# Fitting a helical minibinder to a DUF4143 domain

How does a small helical protein cover an oily surface that has charges scattered among its hydrocarbons? That was the problem posed by this site on a DUF4143 domain-containing protein from Methanobrevibacter. Its leucines, isoleucines and aromatic rings offered surface to bury, while its arginines, glutamates and backbone groups needed either water or a polar partner.

Target: MGLLEKTHLIFHCEPYGGSAKRVKKSWKYYFATPGIRHALSRKVGNPLIGSDDYEGLLLENLIASNLFNLSNRQFSNFTIYYDANKKTNVDFLIQEESENIIPIEVGRGKKKKYQIEDAINRYDCDYGIVVANNTKTIERKENVIYMPPKTFSFL

Starting binder, 83 residues: GLMMIKIDLIVAYADKNQMLEKGKAKKAKRFWKKAYKRLKKRFKAAGKANKDPDYQRRVKRAKKLLDSMDKEAQEKFKKAEAQ

The two are predicted to dock like this:
Amino acid sequence: MGLLEKTHLIFHCEPYGGSAKRVKKSWKYYFATPGIRHALSRKVGNPLIGSDDYEGLLLENLIASNLFNLSNRQFSNFTIYYDANKKTNVDFLIQEESENIIPIEVGRGKKKKYQIEDAINRYDCDYGIVVANNTKTIERKENVIYMPPKTFSFL
Amino acid sequence: GLMMIKIDLIVAYADKNQMLEKGKAKKAKRFWKKAYKRLKKRFKAAGKANKDPDYQRRVKRAKKLLDSMDKEAQEKFKKAEAQ
Repeated sequence: MGLLEKTHLIFHCEPYGGSAKRVKKSWKYYFATPGIRHALSRKVGNPLIGSDDYEGLLLENLIASNLFNLSNRQFSNFTIYYDANKKTNVDFLIQEESENIIPIEVGRGKKKKYQIEDAINRYDCDYGIVVANNTKTIERKENVIYMPPKTFSFL
Repeated sequence: GLMMIKIDLIVAYADKNQMLEKGKAKKAKRFWKKAYKRLKKRFKAAGKANKDPDYQRRVKRAKKLLDSMDKEAQEKFKKAEAQ
């Protein structure tokens, strides 16, 4: 894993929490782009290609890559974590220097609406974001903002 | 930073759409006009803070998206006013 990260083919996302949770065995890894993930999956004959779960992984990788690129190219640092809490388990938590946390859930399928709402409550967030293909524009329902991945990726 | 301005844009556009869904087109139009002006200033300031060519390209792309969203918003306001 260390050599692959040095070539910029993959990167990692750490879990939100205390320093004990940031050990390498708990890291989630993403490919630099979802295109790289798909190309390698095709080459090795991944049987999950075409499934909803596989599409969800590509989408999650797309959003992770976008967030990670933005954090690396700005003056002020923000940190991207994944949510390791089993009750909330949203895909990403964004925090800028101990300020408010913004939870982000990717995809609509297997995860229930209340997981994003539970994360908002647990982390005392002002709102949460759901990135999914089920909307064509940015919509807000109560404290949850929905948008298509294409819109999110262009920012 | 640029990410926080991106999130500011997302939140403002979502709030404008919610006002439109509640039939408050006049309020949505005034709100969006203020947000659009503020976001243009924030993106302009961001563009001055870092001269890296790749960063400049990302700022330019974000400004284009903001302008496209404004055009879409104006069309929605016109449709709402016609009803």

Every structure and every change in binding described here was predicted, and none was measured. Each mutant was made from the best design so far, the incumbent, and its substitutions were carried forward only if it ranked higher. Substitutions always refer to the binder.

## I10F/A14S/N17Q

We began on the binder's first helix. Ile10 lay against target Ile138, Met147 and Leu155, Ala14 against target Arg140 and Ile145, and Asn17 hydrogen-bonded to the backbone of target Ile138. The I10F/A14S/N17Q mutant's predicted affinity for the target decreased. No reliable complex emerged, and the blame could not be divided among the three substitutions.

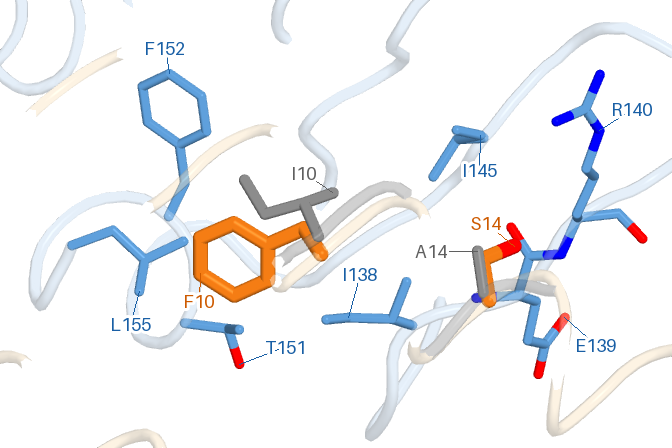
I10F and A14S laid onto the incumbent's pose near target Ile138, Arg140 and Leu155, with old side chains gray, new ones orange and target residues blue. Throughout, dashed lines are the polar contacts of just the one model drawn; the text goes by what most predictions agree on, which may be fewer bonds.

## G1L

Gly1, at the binder's tip, only grazed target Ser76 and Glu96. In the modelled complex, G1L was an affinity-reducing change. The leucine could not be placed with confidence, and glycine's faint contacts did not explain the loss.

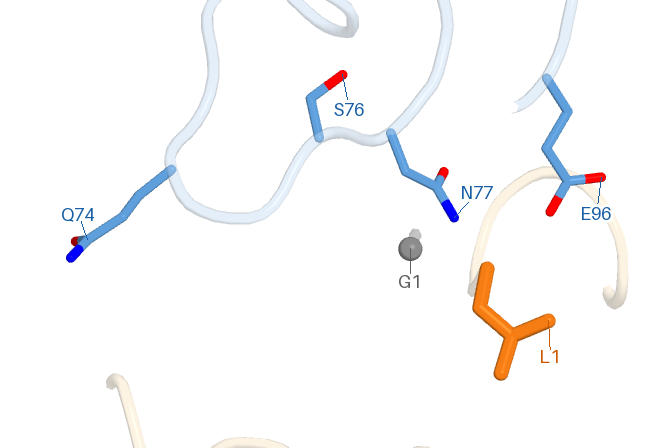
G1L beside target Gln74, Ser76, Asn77 and Glu96.

## K6L/A14W

Binder Lys6 rested on target Leu155 and hydrogen-bonded to its backbone, while Ala14 faced target Arg140 and Ile145. Against the incumbent, K6L/A14W likely lost on predicted binding, and by a wide margin. Its pose was uncertain. Leucine cannot make a side-chain hydrogen bond, and tryptophan needs far more room than alanine, so either could have been responsible.

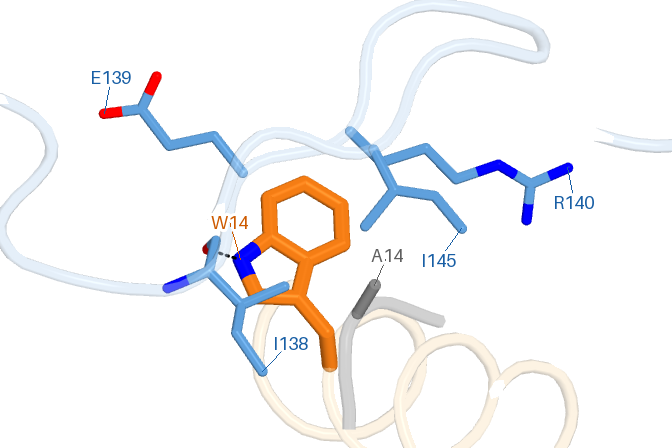
A14W among target Ile138, Glu139, Arg140 and Ile145.

## L2F/M4W/D15K

Binder Leu2 had no steady partner, Met4 leaned on target Glu96, and Asp15 formed a salt bridge with target Arg140. With L2F/M4W/D15K in place, computed binding fell. There was no dependable structure to inspect. Putting a positive charge opposite the arginine was one plausible cost, although the two new aromatic groups may also have contributed.

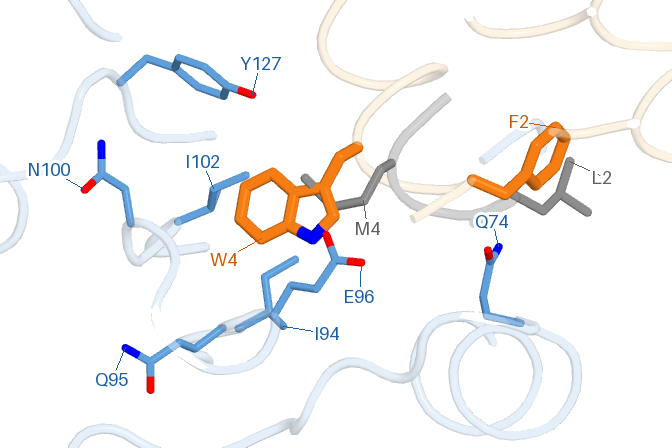
M4W and L2F near target Gln74, Glu96, Ile102 and Tyr127.

## K6D/V11W/R61T

Here binder Lys6 held target Leu155, Val11 sat against target Tyr127 and Ile145, and Arg61, on the third helix, made no lasting contact. By prediction, K6D/V11W/R61T probably impaired binding severely. The complex was left unresolved. Tryptophan may have overfilled the valine's space, or the charge reversal at position 6 may have spoiled the backbone hydrogen bond.

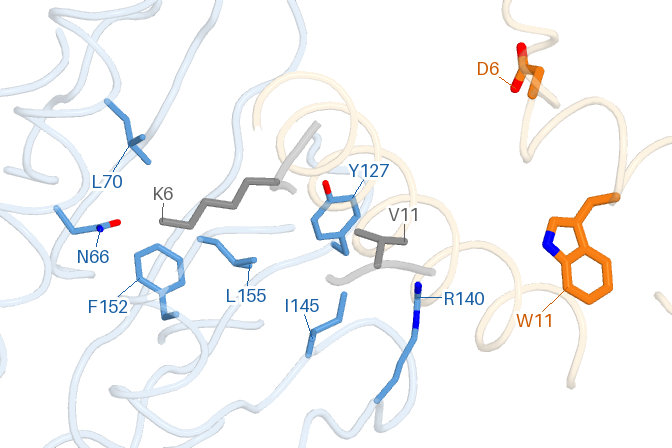
V11W and K6D laid onto the incumbent's pose, with target Tyr127, Ile145 and Leu155.

## E72S

Glu72, farther along the binder's third helix, had no regular contact with the target. The E72S mutant's predicted affinity was roughly maintained. Serine found no partner either, which presumably explained the tie, and the starting design remained the incumbent.

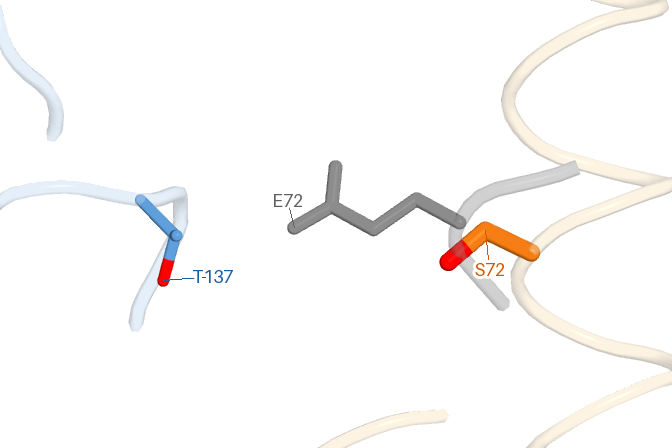
E72S shown with target Thr137.

## M3S/Q18T

Binder Met3 reached a hydrophobic cluster of target Leu67, Leu70 and Phe78, whereas Gln18 merely brushed target Arg140 and Glu142. For the binder in complex, M3S/Q18T was computed to be an affinity-reducing change. No trustworthy pose resulted. A small, polar serine would be expected to cover that cluster poorly, though its effect was not separated from that of Q18T.

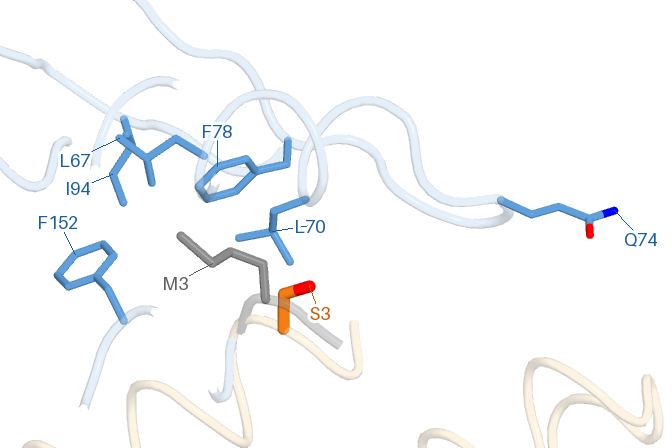
M3S facing target Leu67, Leu70 and Phe78.

## Y55H

Tyr55, on the binder's third helix, did not consistently touch the target. Against the incumbent, Y55H likely lost on modelled binding. The mutant had no convincing bound arrangement, and the contacts offered no explanation. Perhaps the tyrosine supported the binder's own fold.

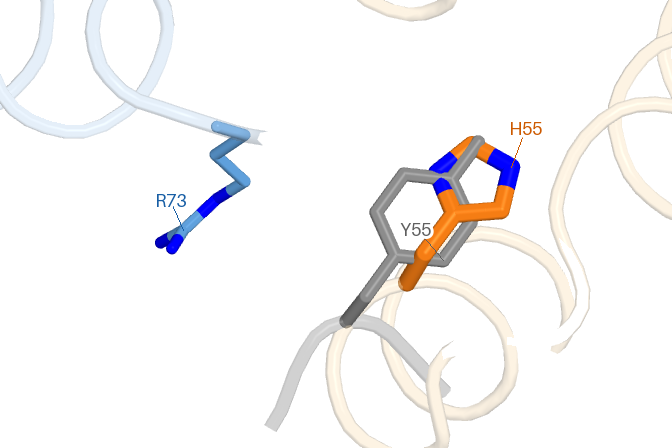
Y55H shown with target Arg73.

## M3F

This substitution put an aromatic ring where binder Met3 had met target Leu67, Leu70 and Phe78. With M3F in place, predicted binding rose sharply, and the mutant became the incumbent.

Phe3 kept target Leu70 and Phe78, gave up Leu67, and added Ile94 and Leu155. Elsewhere, binder Gln18 gained a hydrogen bond to the backbone of target Arg140 and binder Asp52 met target Phe75, while binder Ile10 left target Met147. The rigid ring may have seated the helix better than flexible methionine did.

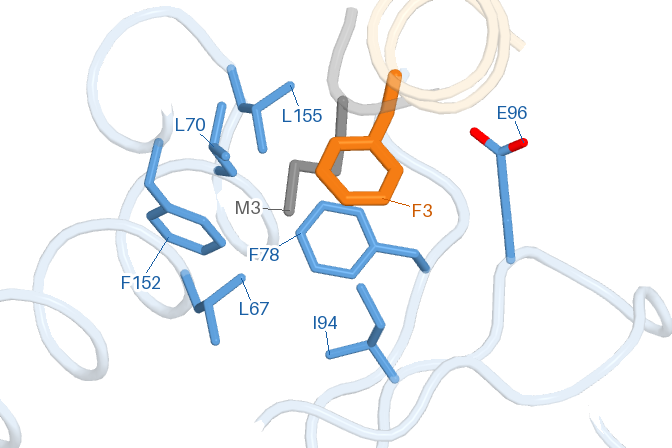
M3F among target Leu67, Leu70, Phe78, Ile94 and Leu155.

## K6Y/N50F/R58Q

In the new incumbent, Lys6 still held target Leu155, and loop residue Asn50 touched target Phe75. Binder Arg58 lay against the like-charged target Arg73 and hydrogen-bonded to the backbone of target Gln74. K6Y/N50F/R58Q probably impaired binding, according to the prediction.

Tyr6 bonded to the backbone of target Thr151 and lay on Phe154 and Leu155, and Phe50 kept the loop's contact. However, Gln58 scarcely reached the target, and binder Ile7 and Ile10 both lost target Leu155. Those losses may have outweighed any relief of charge repulsion.

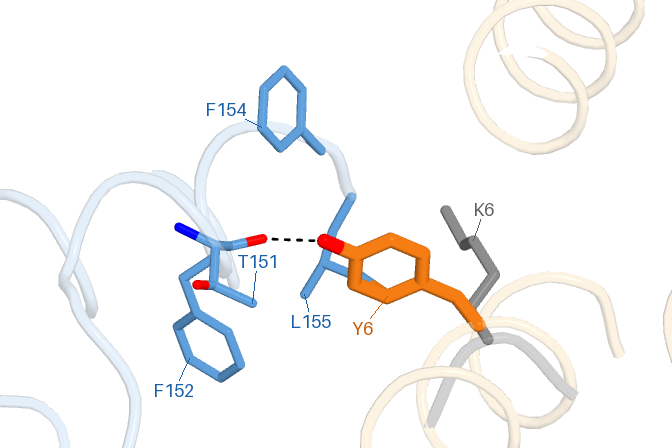
K6Y beside target Thr151, Phe154 and Leu155.

## F3P/V11E/N50I

Binder Phe3 occupied the cluster around target Phe78, Val11 covered target Tyr127 and Ile145, and Asn50 touched target Phe75. The F3P/V11E/N50I mutant's computed affinity decreased greatly. No reliable pose was found. Proline can disturb a helix and glutamate is costly to bury, so there were at least two reasonable suspects.

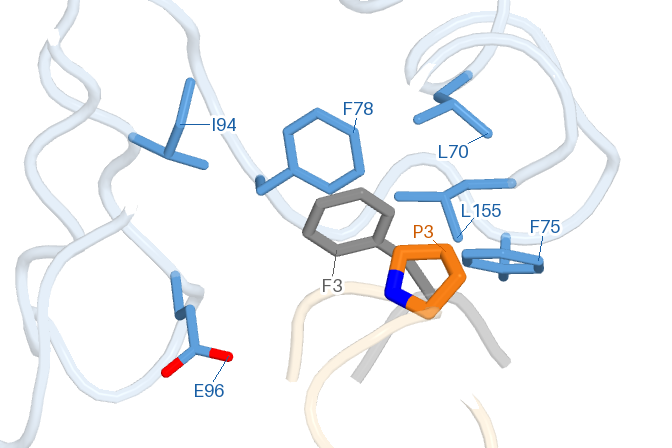
F3P near target Leu70, Phe78, Ile94 and Leu155.

## K6Q/I7Y

Binder Lys6 and Ile7 shared target Leu155, and Ile7 also touched target Tyr127. For the complex, K6Q/I7Y was predicted to be a strongly affinity-reducing change. Its geometry remained uncertain. Tyrosine may have been too bulky at position 7, but the glutamine could not be cleared of blame.

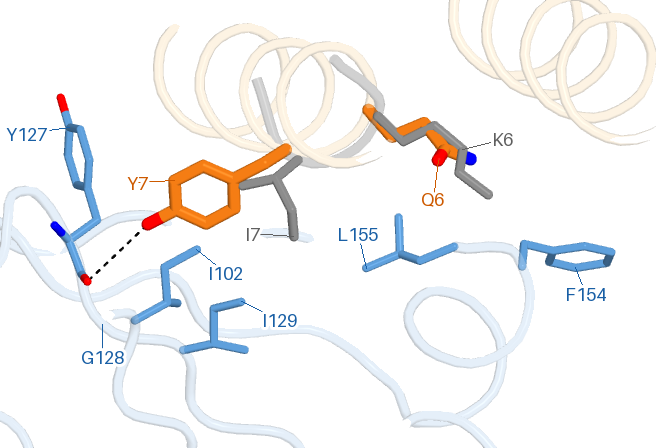
I7Y and K6Q with target Ile102, Tyr127, Phe154 and Leu155.

## F3V/N50I

Binder Phe3 spanned target Leu70, Phe78, Ile94 and Leu155, and Asn50 rested on target Phe75. Against the incumbent, F3V/N50I likely won on predicted binding, and both substitutions were carried forward.

Val3 retained only target Phe78, and Ile50 stayed on target Phe75. Binder Ile7 picked up target Ile102 and binder Ala14 picked up target Ile138, although Lys6 came close to the positive target Arg73. The smaller valine may have let the helix settle, or isoleucine may have suited the aromatic ring better than an amide did. Neither was tested alone.

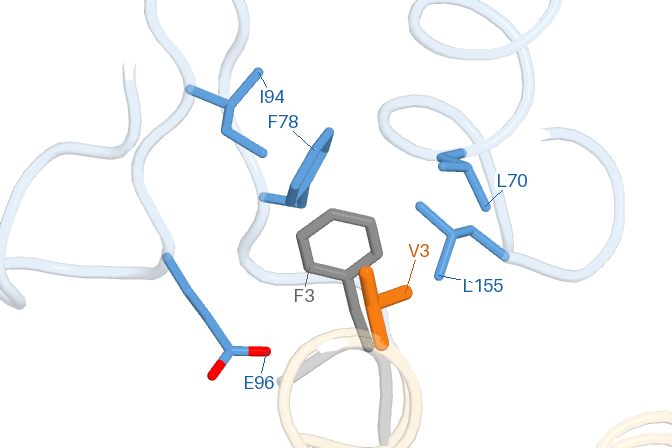
F3V among target Leu70, Phe78, Ile94 and Leu155.

## N17F

Binder Asn17 hydrogen-bonded to the backbone of Ile138, in a target loop. With N17F in place, modelled binding fell steeply. Phe17 lay against target Glu139 instead, and binder Val3 gained target Leu70. Since this was a single substitution, the inference was fairly direct: added packing did not repay the loss of a well-placed hydrogen bond.

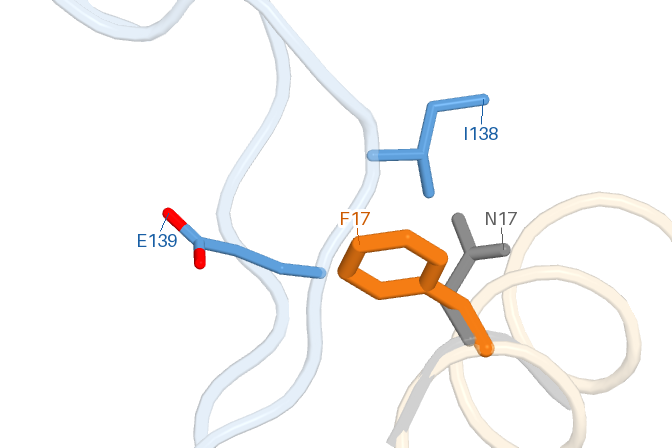
N17F beside target Ile138 and Glu139.

## K6T/I7L/A62N

Binder Lys6 now touched target Phe154 and Leu155, bonding to the latter's backbone but sitting near Arg73. Binder Ile7 contacted target Ile102, Tyr127 and Leu155, and Ala62 had no steady partner. K6T/I7L/A62N probably improved binding, as computed, and became the incumbent.

Thr6 kept the packing without the charge or the hydrogen bond, and Leu7 kept only target Leu155. Binder Asn62 and Arg61 both gained hydrogen bonds to the backbone of target Phe154, and binder Asp54 regained a salt bridge with target Arg73. Binder Ile10 lost target Leu155, and Arg58 lost its bond to target Gln74. Less repulsion and new polar contacts plausibly tipped the balance, with the credit belonging to the set.

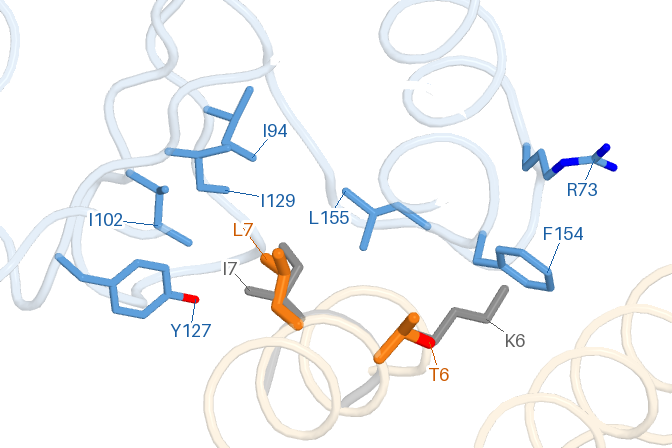
I7L and K6T near target Arg73, Ile102, Tyr127, Phe154 and Leu155.

## R61Y

Binder Arg61 now both lay on target Phe154 and bonded to its backbone. The R61Y mutant's predicted affinity decreased substantially. Tyr61 preserved the packing, but the hydrogen bonds from positions 61 and 62 both disappeared, as did the Asp54 salt bridge, and binder Ile10 traded target Met147 for Ile138. The arginine seemed to support a wider polar network.

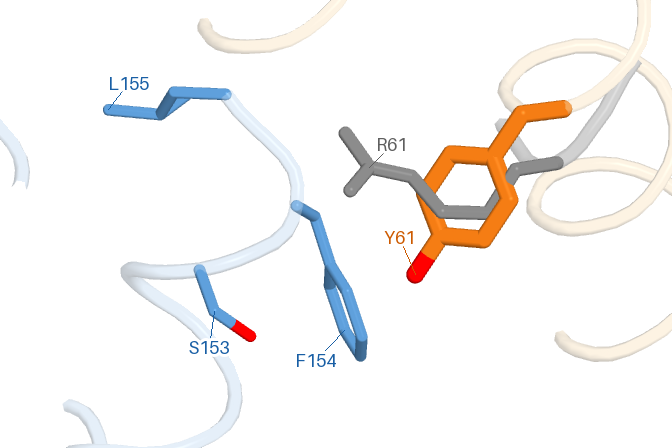
R61Y beside target Ser153, Phe154 and Leu155.

## R61T

The same arginine, with its two interactions at target Phe154, was next replaced by threonine. In the modelled complex, R61T was an affinity-reducing change. Thr61 still touched Phe154 but made no hydrogen bond to it. A large and a small replacement had both kept the packing and lost the bond, which suggested that the bond mattered.

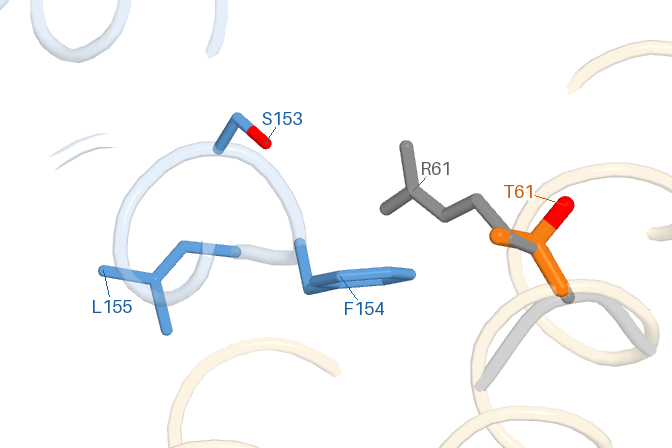
R61T beside target Ser153, Phe154 and Leu155.

## A14L/I50N

Binder Ala14 was surrounded by target Ile138, Glu139, Arg140 and Ile145, while Ile50 covered target Phe75. Against the incumbent, A14L/I50N likely lost heavily on predicted binding. The mutant could not be positioned reliably. Leucine may have crowded a space suited to a methyl group, and the return to asparagine may have added to the cost.

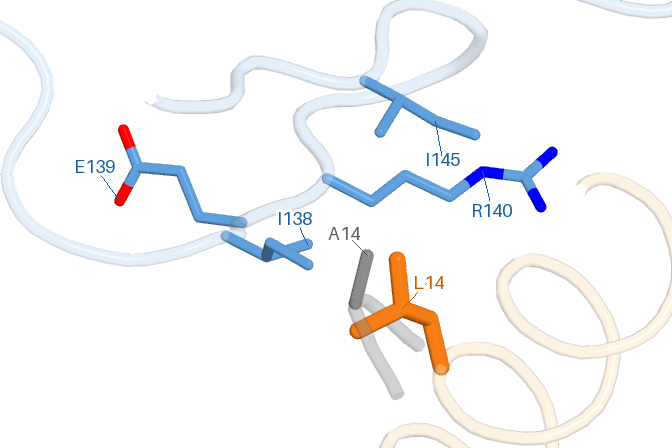
A14L among target Ile138, Glu139, Arg140 and Ile145.

## M4N/A14E/R58Y

Binder Met4 lay across target Glu96, Glu99 and Ile102, with its backbone bonded to Glu96. Ala14 sat by target Ile138 and Ile145, and Arg58 against target Arg73. By prediction, M4N/A14E/R58Y probably impaired binding greatly, so the incumbent stood. No credible pose emerged. Glutamate in alanine's tight space was one possible cause, alongside the loss of methionine's packing or the new ring at position 58.

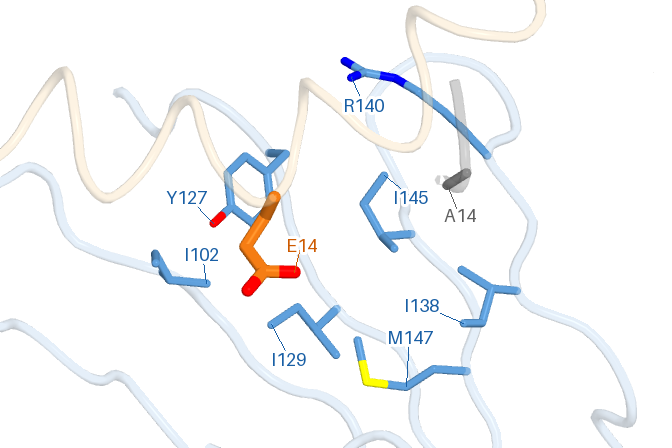
A14E laid onto the incumbent's pose, with target Ile138, Arg140, Ile145 and Met147.

## The best design and what the predictions favored

The best design carried M3V/K6T/I7L/N50I/A62N. It ranked far above the start in predicted binding, and its interface was modelled with confidence.

Final binder: GLVMITLDLIVAYADKNQMLEKGKAKKAKRFWKKAYKRLKKRFKAAGKAIKDPDYQRRVKRNKKLLDSMDKEAQEKFKKAEAQ

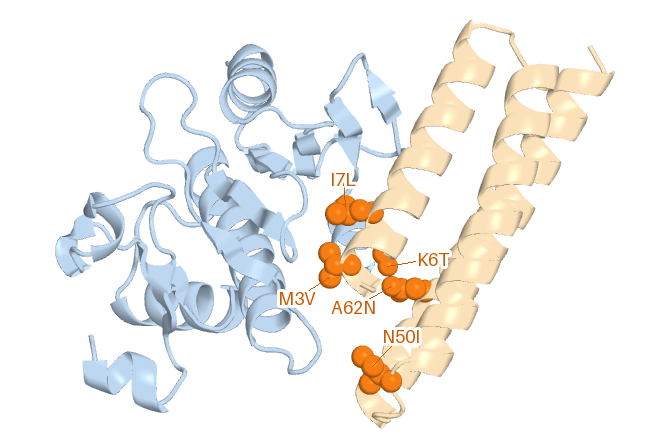
The final complex, with the target pale blue, the binder pale orange and the side chains that differ from the start as orange spheres.

So what did this target want? Along the binder's first helix, the predictions favored hydrophobic side chains: valine or phenylalanine at 3 against target Phe78, methionine at 4 reaching target Ile102, and aliphatic residues at 7, 10 and 11 against target Leu155, Met147, Tyr127 and Ile145. Neutral threonine at 6 and isoleucine at 50, the latter on target Phe75, each belonged to a winning combination. Position 14 appeared to need alanine, since every mutant that replaced it lost, although each also carried other substitutions.

Around that core, the predictions favored specific polar partners. Binder Asn17 bonded to the backbone of target Ile138, binder Arg61 and Asn62 to that of target Phe154, and binder Asp15 and Asp54 paired with target Arg140 and Arg73.

The clearest things to avoid were giving up the hydrogen bonds at 17 and 61 for packing alone, and assuming that Gly1 or Tyr55 could be changed freely. On the less direct evidence of combined substitutions, the predictions also argued against serine or proline at 3, aromatic bulk at 7, 10, 11 or 14, and negative charge at 11 or 14.